The target is a YdhG-like domain-containing protein.

Target sequence: MTIKTLDEHLETIPNADNRARMVDVLDWVSCKFPELEPRIAWNQPMSTHHGTYIIGFSAASKHMAMAPERATMIRFEQIMRERGTDFGKMFARQPWNKPFDYELLDTFIQHQLAEKQDISPFWRPQS

Starting minibinder sequence: PLTPAQRERWLNDPEYREMMAGLLQRFGATDVDDLTPEQMARYDAMFDRFYDLTAARIRAEYPSISDAELEALTEEVMYRAYGEAMSR

Modelled complex:
Amino acid sequence: MTIKTLDEHLETIPNADNRARMVDVLDWVSCKFPELEPRIAWNQPMSTHHGTYIIGFSAASKHMAMAPERATMIRFEQIMRERGTDFGKMFARQPWNKPFDYELLDTFIQHQLAEKQDISPFWRPQS
Amino acid sequence: PLTPAQRERWLNDPEYREMMAGLLQRFGATDVDDLTPEQMARYDAMFDRFYDLTAARIRAEYPSISDAELEALTEEVMYRAYGEAMSR
């Protein structure tokens, strides 16, 4: 199934509380960073700025995840370790049964915006 | 930097999409929602290993690629493959 709308993505999250959490997080991003443009790409919600990728989100049965970009994950690796964040190469995972870490999300988005303010390509292209 | 055609070669590689679908099959699942929390953790660990494998394969094909461009292409390939696996 190709997912083209937020409502279609939300339908893939069977638990109603988890769906509401995803909506709350996406709404928070739109409120705090109104310059970001929400969209669906590769079946997942994301926020862009002037056509560049800023951050994406996904959902699984036990967590949602935020994905800023590998360089930003590396930059804040020590902070994530200190905060006890469950993370991998691309994803900072946020268990549904714990409060969402909006401070970390804010940190990711601010860093992405600062690093990409003069970049046109969708993904971060430079060394 | 890679040309658009070189990037599209990797972004459209059907073998990679099949590899990501194969991760779920290793746990007897057709959807990540079918995974137990322990299985989900193992799925994520294997995804991270495939990230490293993907980066290594791109570097082997384009030995002069910069680290930044390598990470960007690897991220896009893996993100796209993940999203398509989730929509099956």

Every structure here, and every gain or loss in binding, is a computational estimate rather than a measurement.

## Step 1: F47→T

Here's the takeaway for F47→T: predicted binding deteriorates. F47, on the binder's helix 3, rests against target M90, and with threonine there the binder finds no reliable pose. A small polar side chain probably cannot supply the ring's hydrophobic surface. The starting design stays.

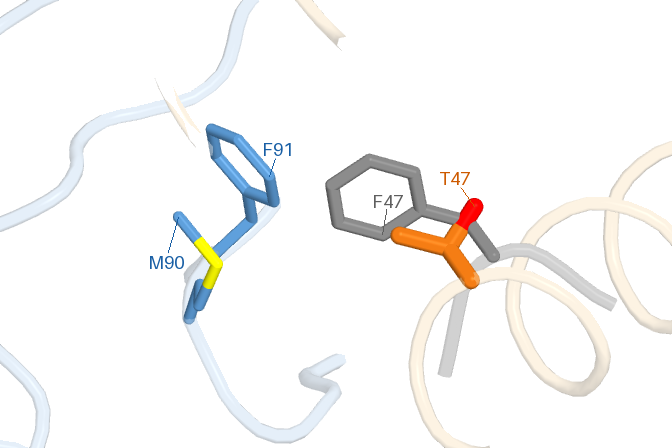
F47→T near target M90 and F91, with the old side chain in gray, the new one in orange and target residues in blue. The close-ups each come from a single predicted structure, whose polar contacts are dashed; the text follows the consensus of the predictions, so the two can differ.

## Step 2: A68→P/V77→L/S87→A

The binder bearing A68→P/V77→L/S87→A is predicted to stick far better than the starting design. All three positions lie on helix 4. Position 68 loses its contact with target Q126, position 77 has no lasting contact before or after, and position 87 stays against target N43. These contacts don't explain the gain, and no single replacement can take the credit. All three carry forward.

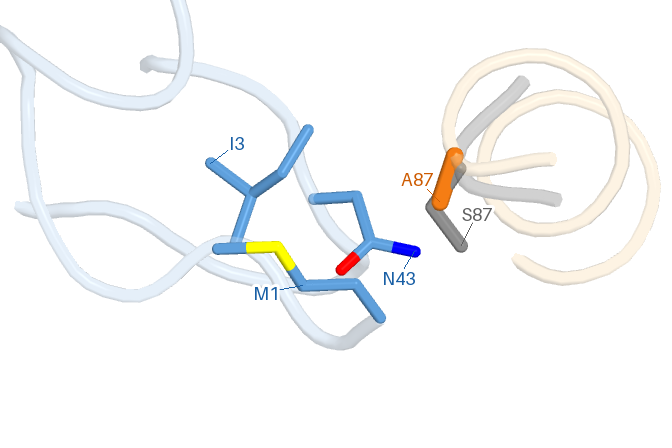
S87→A beside target M1, I3 and N43.

## Step 3: Y79→R

The predicted effect of Y79→R on binding is negative. This helix 4 tyrosine nestles among target W42, Q44, M46, M90 and F91. Arginine keeps W42 and M90, reaches A67, and hydrogen-bonds to target Y53 and the backbone of target P68, but loses Q44, M46 and F91. The largely hydrophobic pocket seems to prefer a ring to a flexible, charged chain, and Y79 stays.

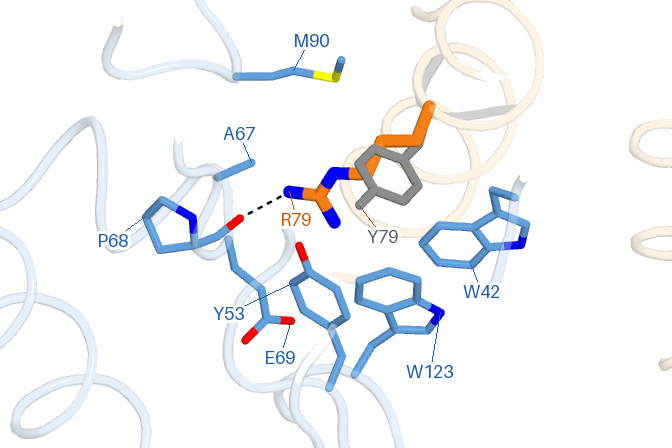
Y79→R among target W42, Y53, A67, P68 and M90.

## Step 4: E71→W/Y79→D

Following E71→W/Y79→D, predicted binding is sharply reduced. Binder E71 normally lies against target R70 while Y79 fills its pocket, but the variant has no dependable placement. Putting a short acid in a hydrophobic pocket is a plausible cause, though removing the negative charge beside R70 may also matter. Neither replacement is kept.

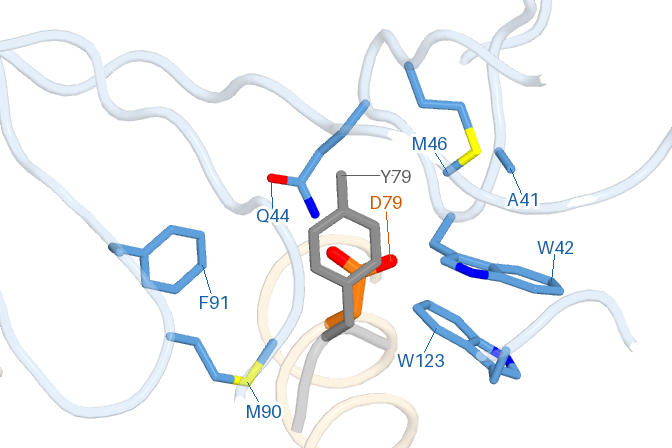
Y79→D, laid onto the earlier design's pose, with target W42, Q44, M46, M90 and F91.

## Step 5: P68→E/E75→Q/G83→A

The takeaway for P68→E/E75→Q/G83→A is that modelled binding weakens. Along helix 4, E68 gains a hydrogen bond to target S127. Q75 removes a negative charge next to target E69 and hydrogen-bonds to the backbone of target P68 as well as R70. Position 83 trades its backbone hydrogen bond to target N43 for contact with W42 and Q44. This step alone cannot separate their effects, and the set is dropped.

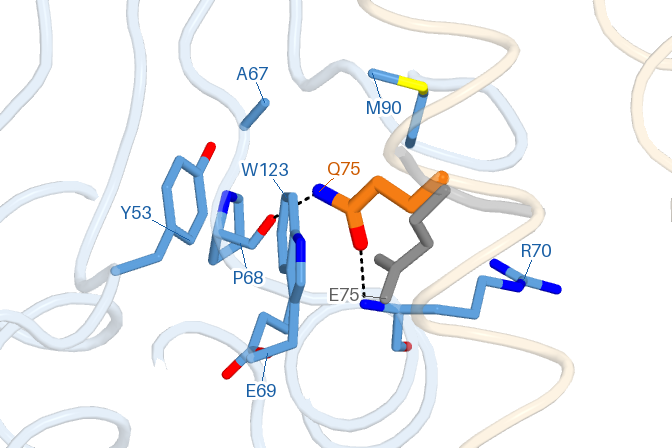
E75→Q with target P68, E69, R70, M90 and W123.

## Step 6: R80→K

The binder bearing R80→K is expected to stick less well than the best design so far. Both side chains are positive and both lean on target W42 from helix 4, so the contacts leave the loss unexplained. Arginine's flat guanidinium group may simply suit a tryptophan ring better. R80 remains.

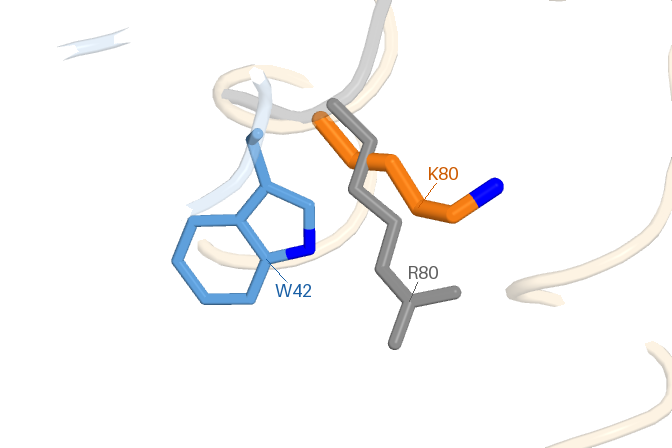
R80→K next to target W42.

## Step 7: D48→R

The computed effect of D48→R on binding is strongly negative. From helix 3, D48 touches target G88 and K89 and hydrogen-bonds to the K89 backbone. With arginine, no convincing complex forms. A long, positive side chain likely forfeits that bond and is repelled by the lysine. D48 is retained.

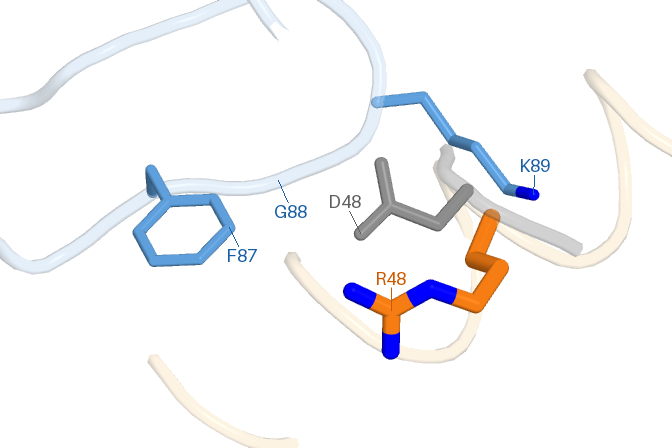
D48→R, superimposed on the earlier design's pose, near target F87, G88 and K89.

## Step 8: F47→Y/A72→Y/Y82→T

After F47→Y/A72→Y/Y82→T, predicted binding falls steeply. Beforehand, binder F47 covers target M90 and F91, Y82 also meets F91, and A72 has no consistent partner. Afterward the binder's placement is uncertain. Disturbed aromatic packing around F91 could be responsible, as could the added bulk at position 72. None of these carries forward.

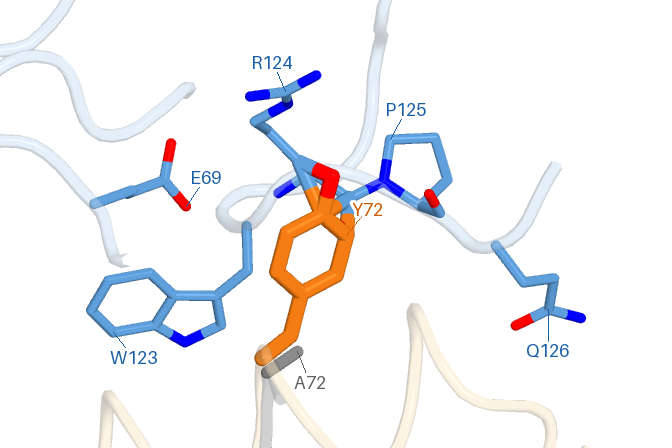
A72→Y with target E69, W123, P125 and Q126.

## Step 9: P68→E/E75→Q

Here's the takeaway for P68→E/E75→Q: predicted binding improves, making this the best design so far. Binder E68 reaches target Q126, where proline had no steady contact. Q75 again hydrogen-bonds to the backbone of target P68 and R70 and lies against M90 and W123. The neutral amide plausibly relieves repulsion from target E69, although the two replacements are not tested separately. Elsewhere, binder P37 and M40 pick up target K62, and D44 hydrogen-bonds to target H63.

This design differs from the step 5 variant only in keeping G83, which pins that earlier loss on G83→A. Even a methyl group may be too much where helix 4 passes target W42, N43 and Q44.

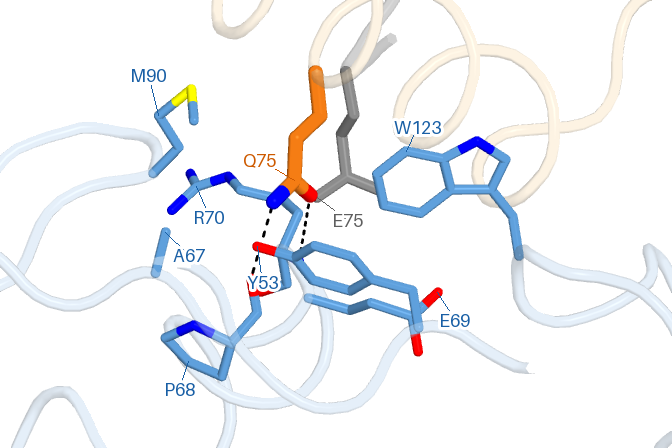
E75→Q amid target P68, E69, R70, M90 and W123.

## Step 10: Y51→W/E76→R

The binder bearing Y51→W/E76→R is predicted to hold on far worse than the best design so far. On helix 3, W51 keeps target K89 and M90 and adds R70. On helix 4, R76 still lies against target W42 and W123 but lacks glutamate's hydrogen bond to W123, as one would expect when a donor replaces an acceptor facing an indole NH. Binder M40 also loses target A60 and K62, and D44 its bond to H63. Either replacement could be responsible, and both are discarded.

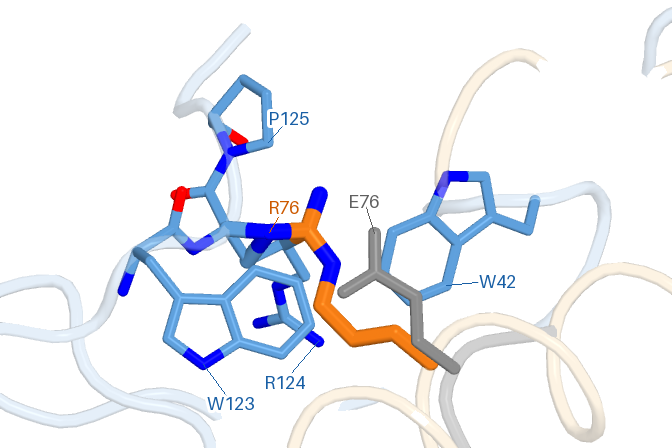
E76→R beside target W42 and W123.

## Step 11: P1→K/V32→E/D48→N

The effect of P1→K/V32→E/D48→N on modelled binding is heavily negative. In the binder's loops, P1 touches target Q126 and the V32 backbone hydrogen-bonds to target S61, while D48 now forms a salt bridge with target R93. The variant cannot be placed with confidence. Losing the charge at 48 would fit step 7, but the loop replacements may contribute. All three are set aside.

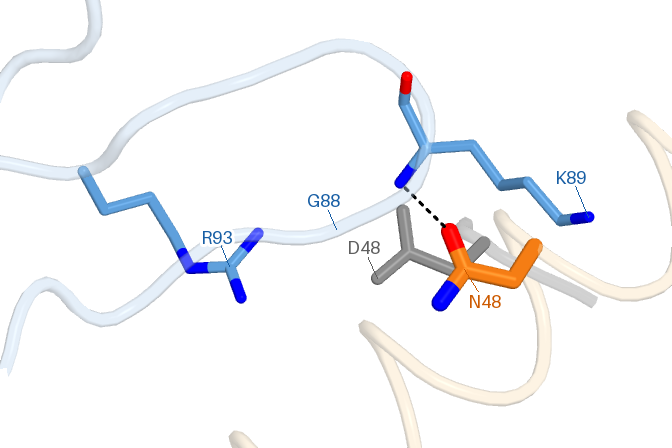
D48→N near target G88, K89 and R93.

## Step 12: Y79→R

Following Y79→R, this time in the step 9 design, predicted binding is greatly reduced. Here the tyrosine contacts target W42, Q44, G56, F57, M90 and F91, and hydrogen-bonds to the backbone of P45 and F57. Arginine bonds to target Q44 and Y53 but gives up those backbone partners, and binder P37 and M40 lose target K62. Tyrosine apparently fits because it offers both a ring for the pocket and a hydroxyl for the backbone. It stays.

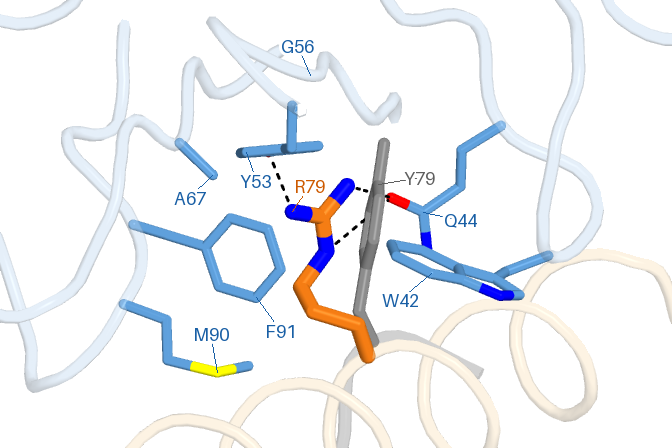
Y79→R surrounded by target W42, Q44, Y53, M90 and F91.

## Step 13: V32→N/E76→I/Y82→A

For V32→N/E76→I/Y82→A, the takeaway is a large drop in predicted binding. N32 preserves the backbone hydrogen bond to target S61. I76 still touches target W123 but loses the hydrogen bond to it and the contact with W42, while A82 keeps target F91 and loses S58. Binder D44 also parts from target H63. The thinner contacts on helix 4 are the likelier cause, though neither replacement there is isolated. The set is dropped.

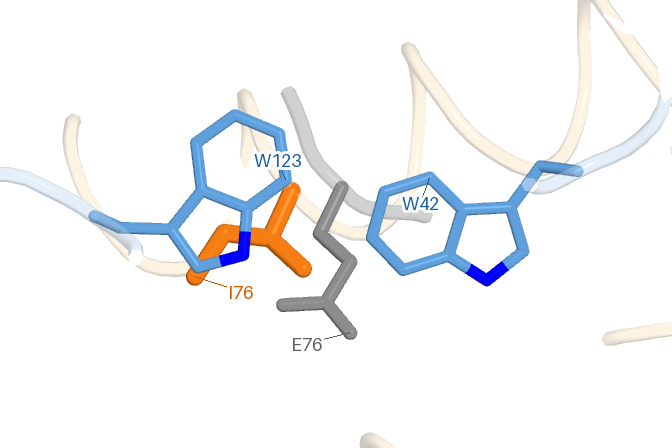
E76→I with target W42 and W123.

## Step 14: D44→E/R80→E/G83→A

The binder bearing D44→E/R80→E/G83→A is computed to stick much worse than the best design so far, with no trustworthy pose. Beforehand, D44 hydrogen-bonds to target H63 and pairs with R93, R80 rests on target W42, and G83 just grazes W42, N43 and Q44. G83→A is already suspect, but lengthening the acid at 44 or reversing the charge at 80 could add to the damage. Nothing is kept.

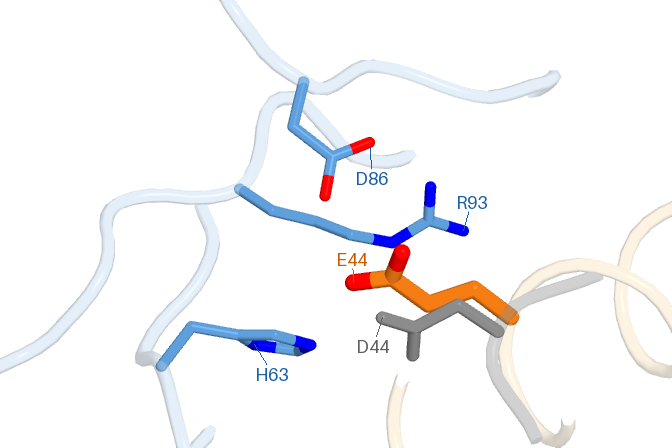
D44→E, placed on the earlier design's pose, with target H63, D86 and R93.

## Step 15: M40→R/E71→D

The predicted effect of M40→R/E71→D on binding is severely negative. M40, on helix 3, lies across target A60, K62 and H63, whereas arginine leaves that patch and ends up near the positive target R93. The shorter D71 no longer holds target R70, and the contacts of binder P37 with K62 and D44 with H63 disappear. Charge repulsion and lost reach may both play a part. M40 and E71 stay.

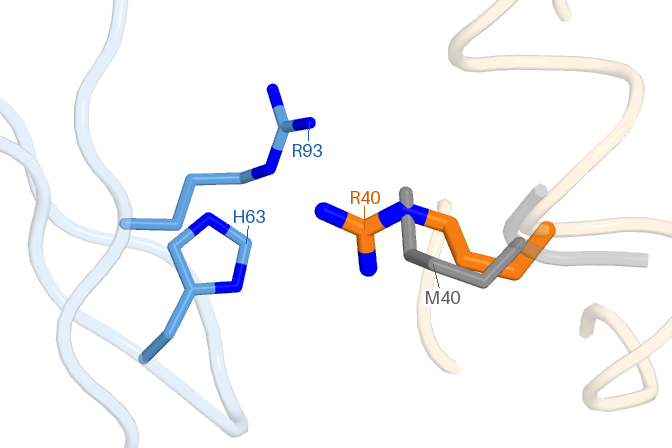
M40→R near target H63 and R93, with the old binder laid onto the new pose.

## Step 16: M86→Q

Following M86→Q, predicted binding is enhanced. Near the end of helix 4, methionine only brushes target T12 and A59. Glutamine has similar reach, but its amide hydrogen-bonds to the A59 backbone, and binder V32 also gains contact with target A60. Turning a loose contact into a specific polar one probably explains the gain. This becomes the best design so far.

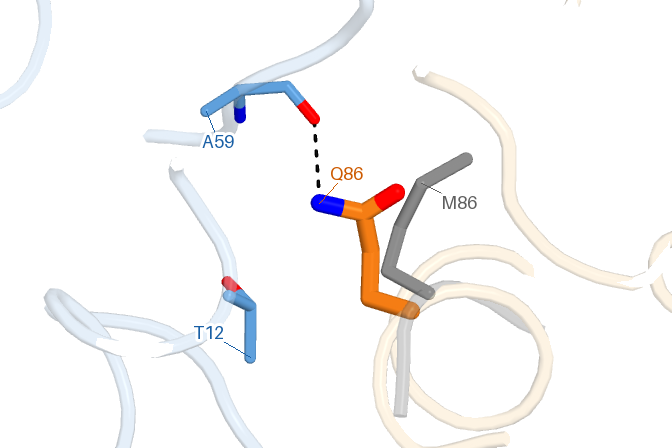
M86→Q beside target T12 and A59.

## Step 17: L35→I/D44→S/Q86→A

Here's the takeaway for L35→I/D44→S/Q86→A: predicted binding deteriorates badly. Loop position 35 only skims the target with either side chain. S44 hydrogen-bonds to target D86 and R93 and avoids aspartate's like-charge encounter with D86, but sacrifices the R93 salt bridge and the H63 bond. Binder A86 loses the bond to target A59. Those polar losses likely outweigh the gains, though their shares are unknown, and the replacements are not kept.

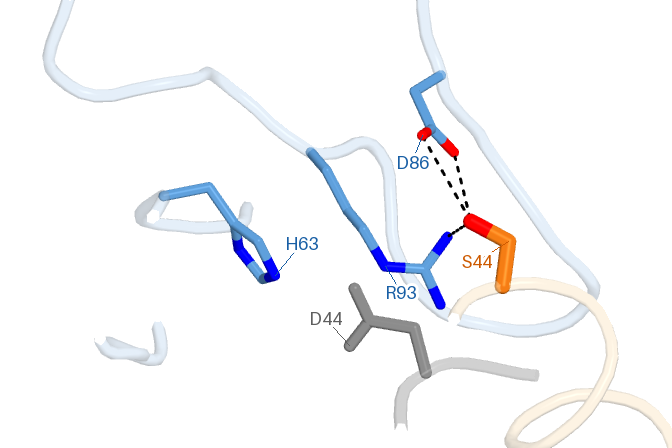
D44→S with target H63, D86 and R93.

## What this target wants

The best design overall comes from step 16 and carries A68→E/E75→Q/V77→L/M86→Q/S87→A relative to the start. It is predicted to bind far better than the starting design, with a confidently modelled interface.

Final sequence: PLTPAQRERWLNDPEYREMMAGLLQRFGATDVDDLTPEQMARYDAMFDRFYDLTAARIRAEYPSISDEELEALTQELMYRAYGEAQAR

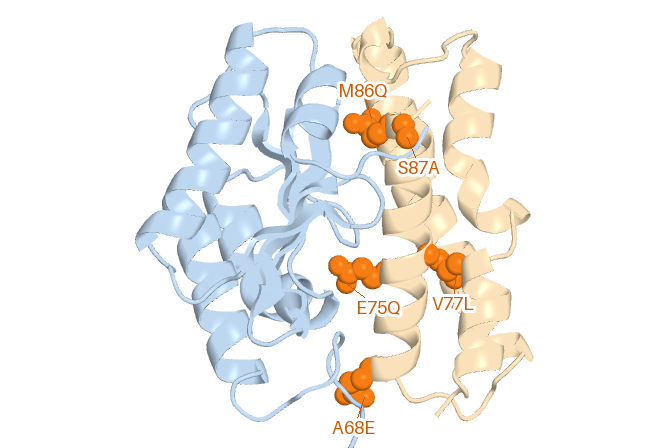
The whole final complex, with the target in pale blue, the binder in pale orange and the side chains that differ from the start as orange spheres.

The predictions favor an aromatic center. Binder Y79 fills the pocket lined by target W42, M90 and F91 while hydrogen-bonding to the target backbone, and binder F47, Y51 and Y82 cover more of the M90 and F91 surface. Around this, they favor acids on helix 3, where D44, D48 and D52 meet target R93 and K89, and an uncharged M40 against target A60, K62 and H63. Along helix 4, the favored design has E71 reaching target R70, a neutral Q75 near target E69, E76 accepting a hydrogen bond from target W123, R80 on target W42, glycine at 83, and Q86 bonding to the target backbone at A59.

The evidence is most direct at binder positions 47, 48, 79, 80, 83 and 86, while the rest depends on combined replacements or contacts alone. The predictions argue against a small polar residue at 47, a positive charge at 48 or a charged residue at 79, and even against replacements as mild as lysine at 80 or alanine at 83.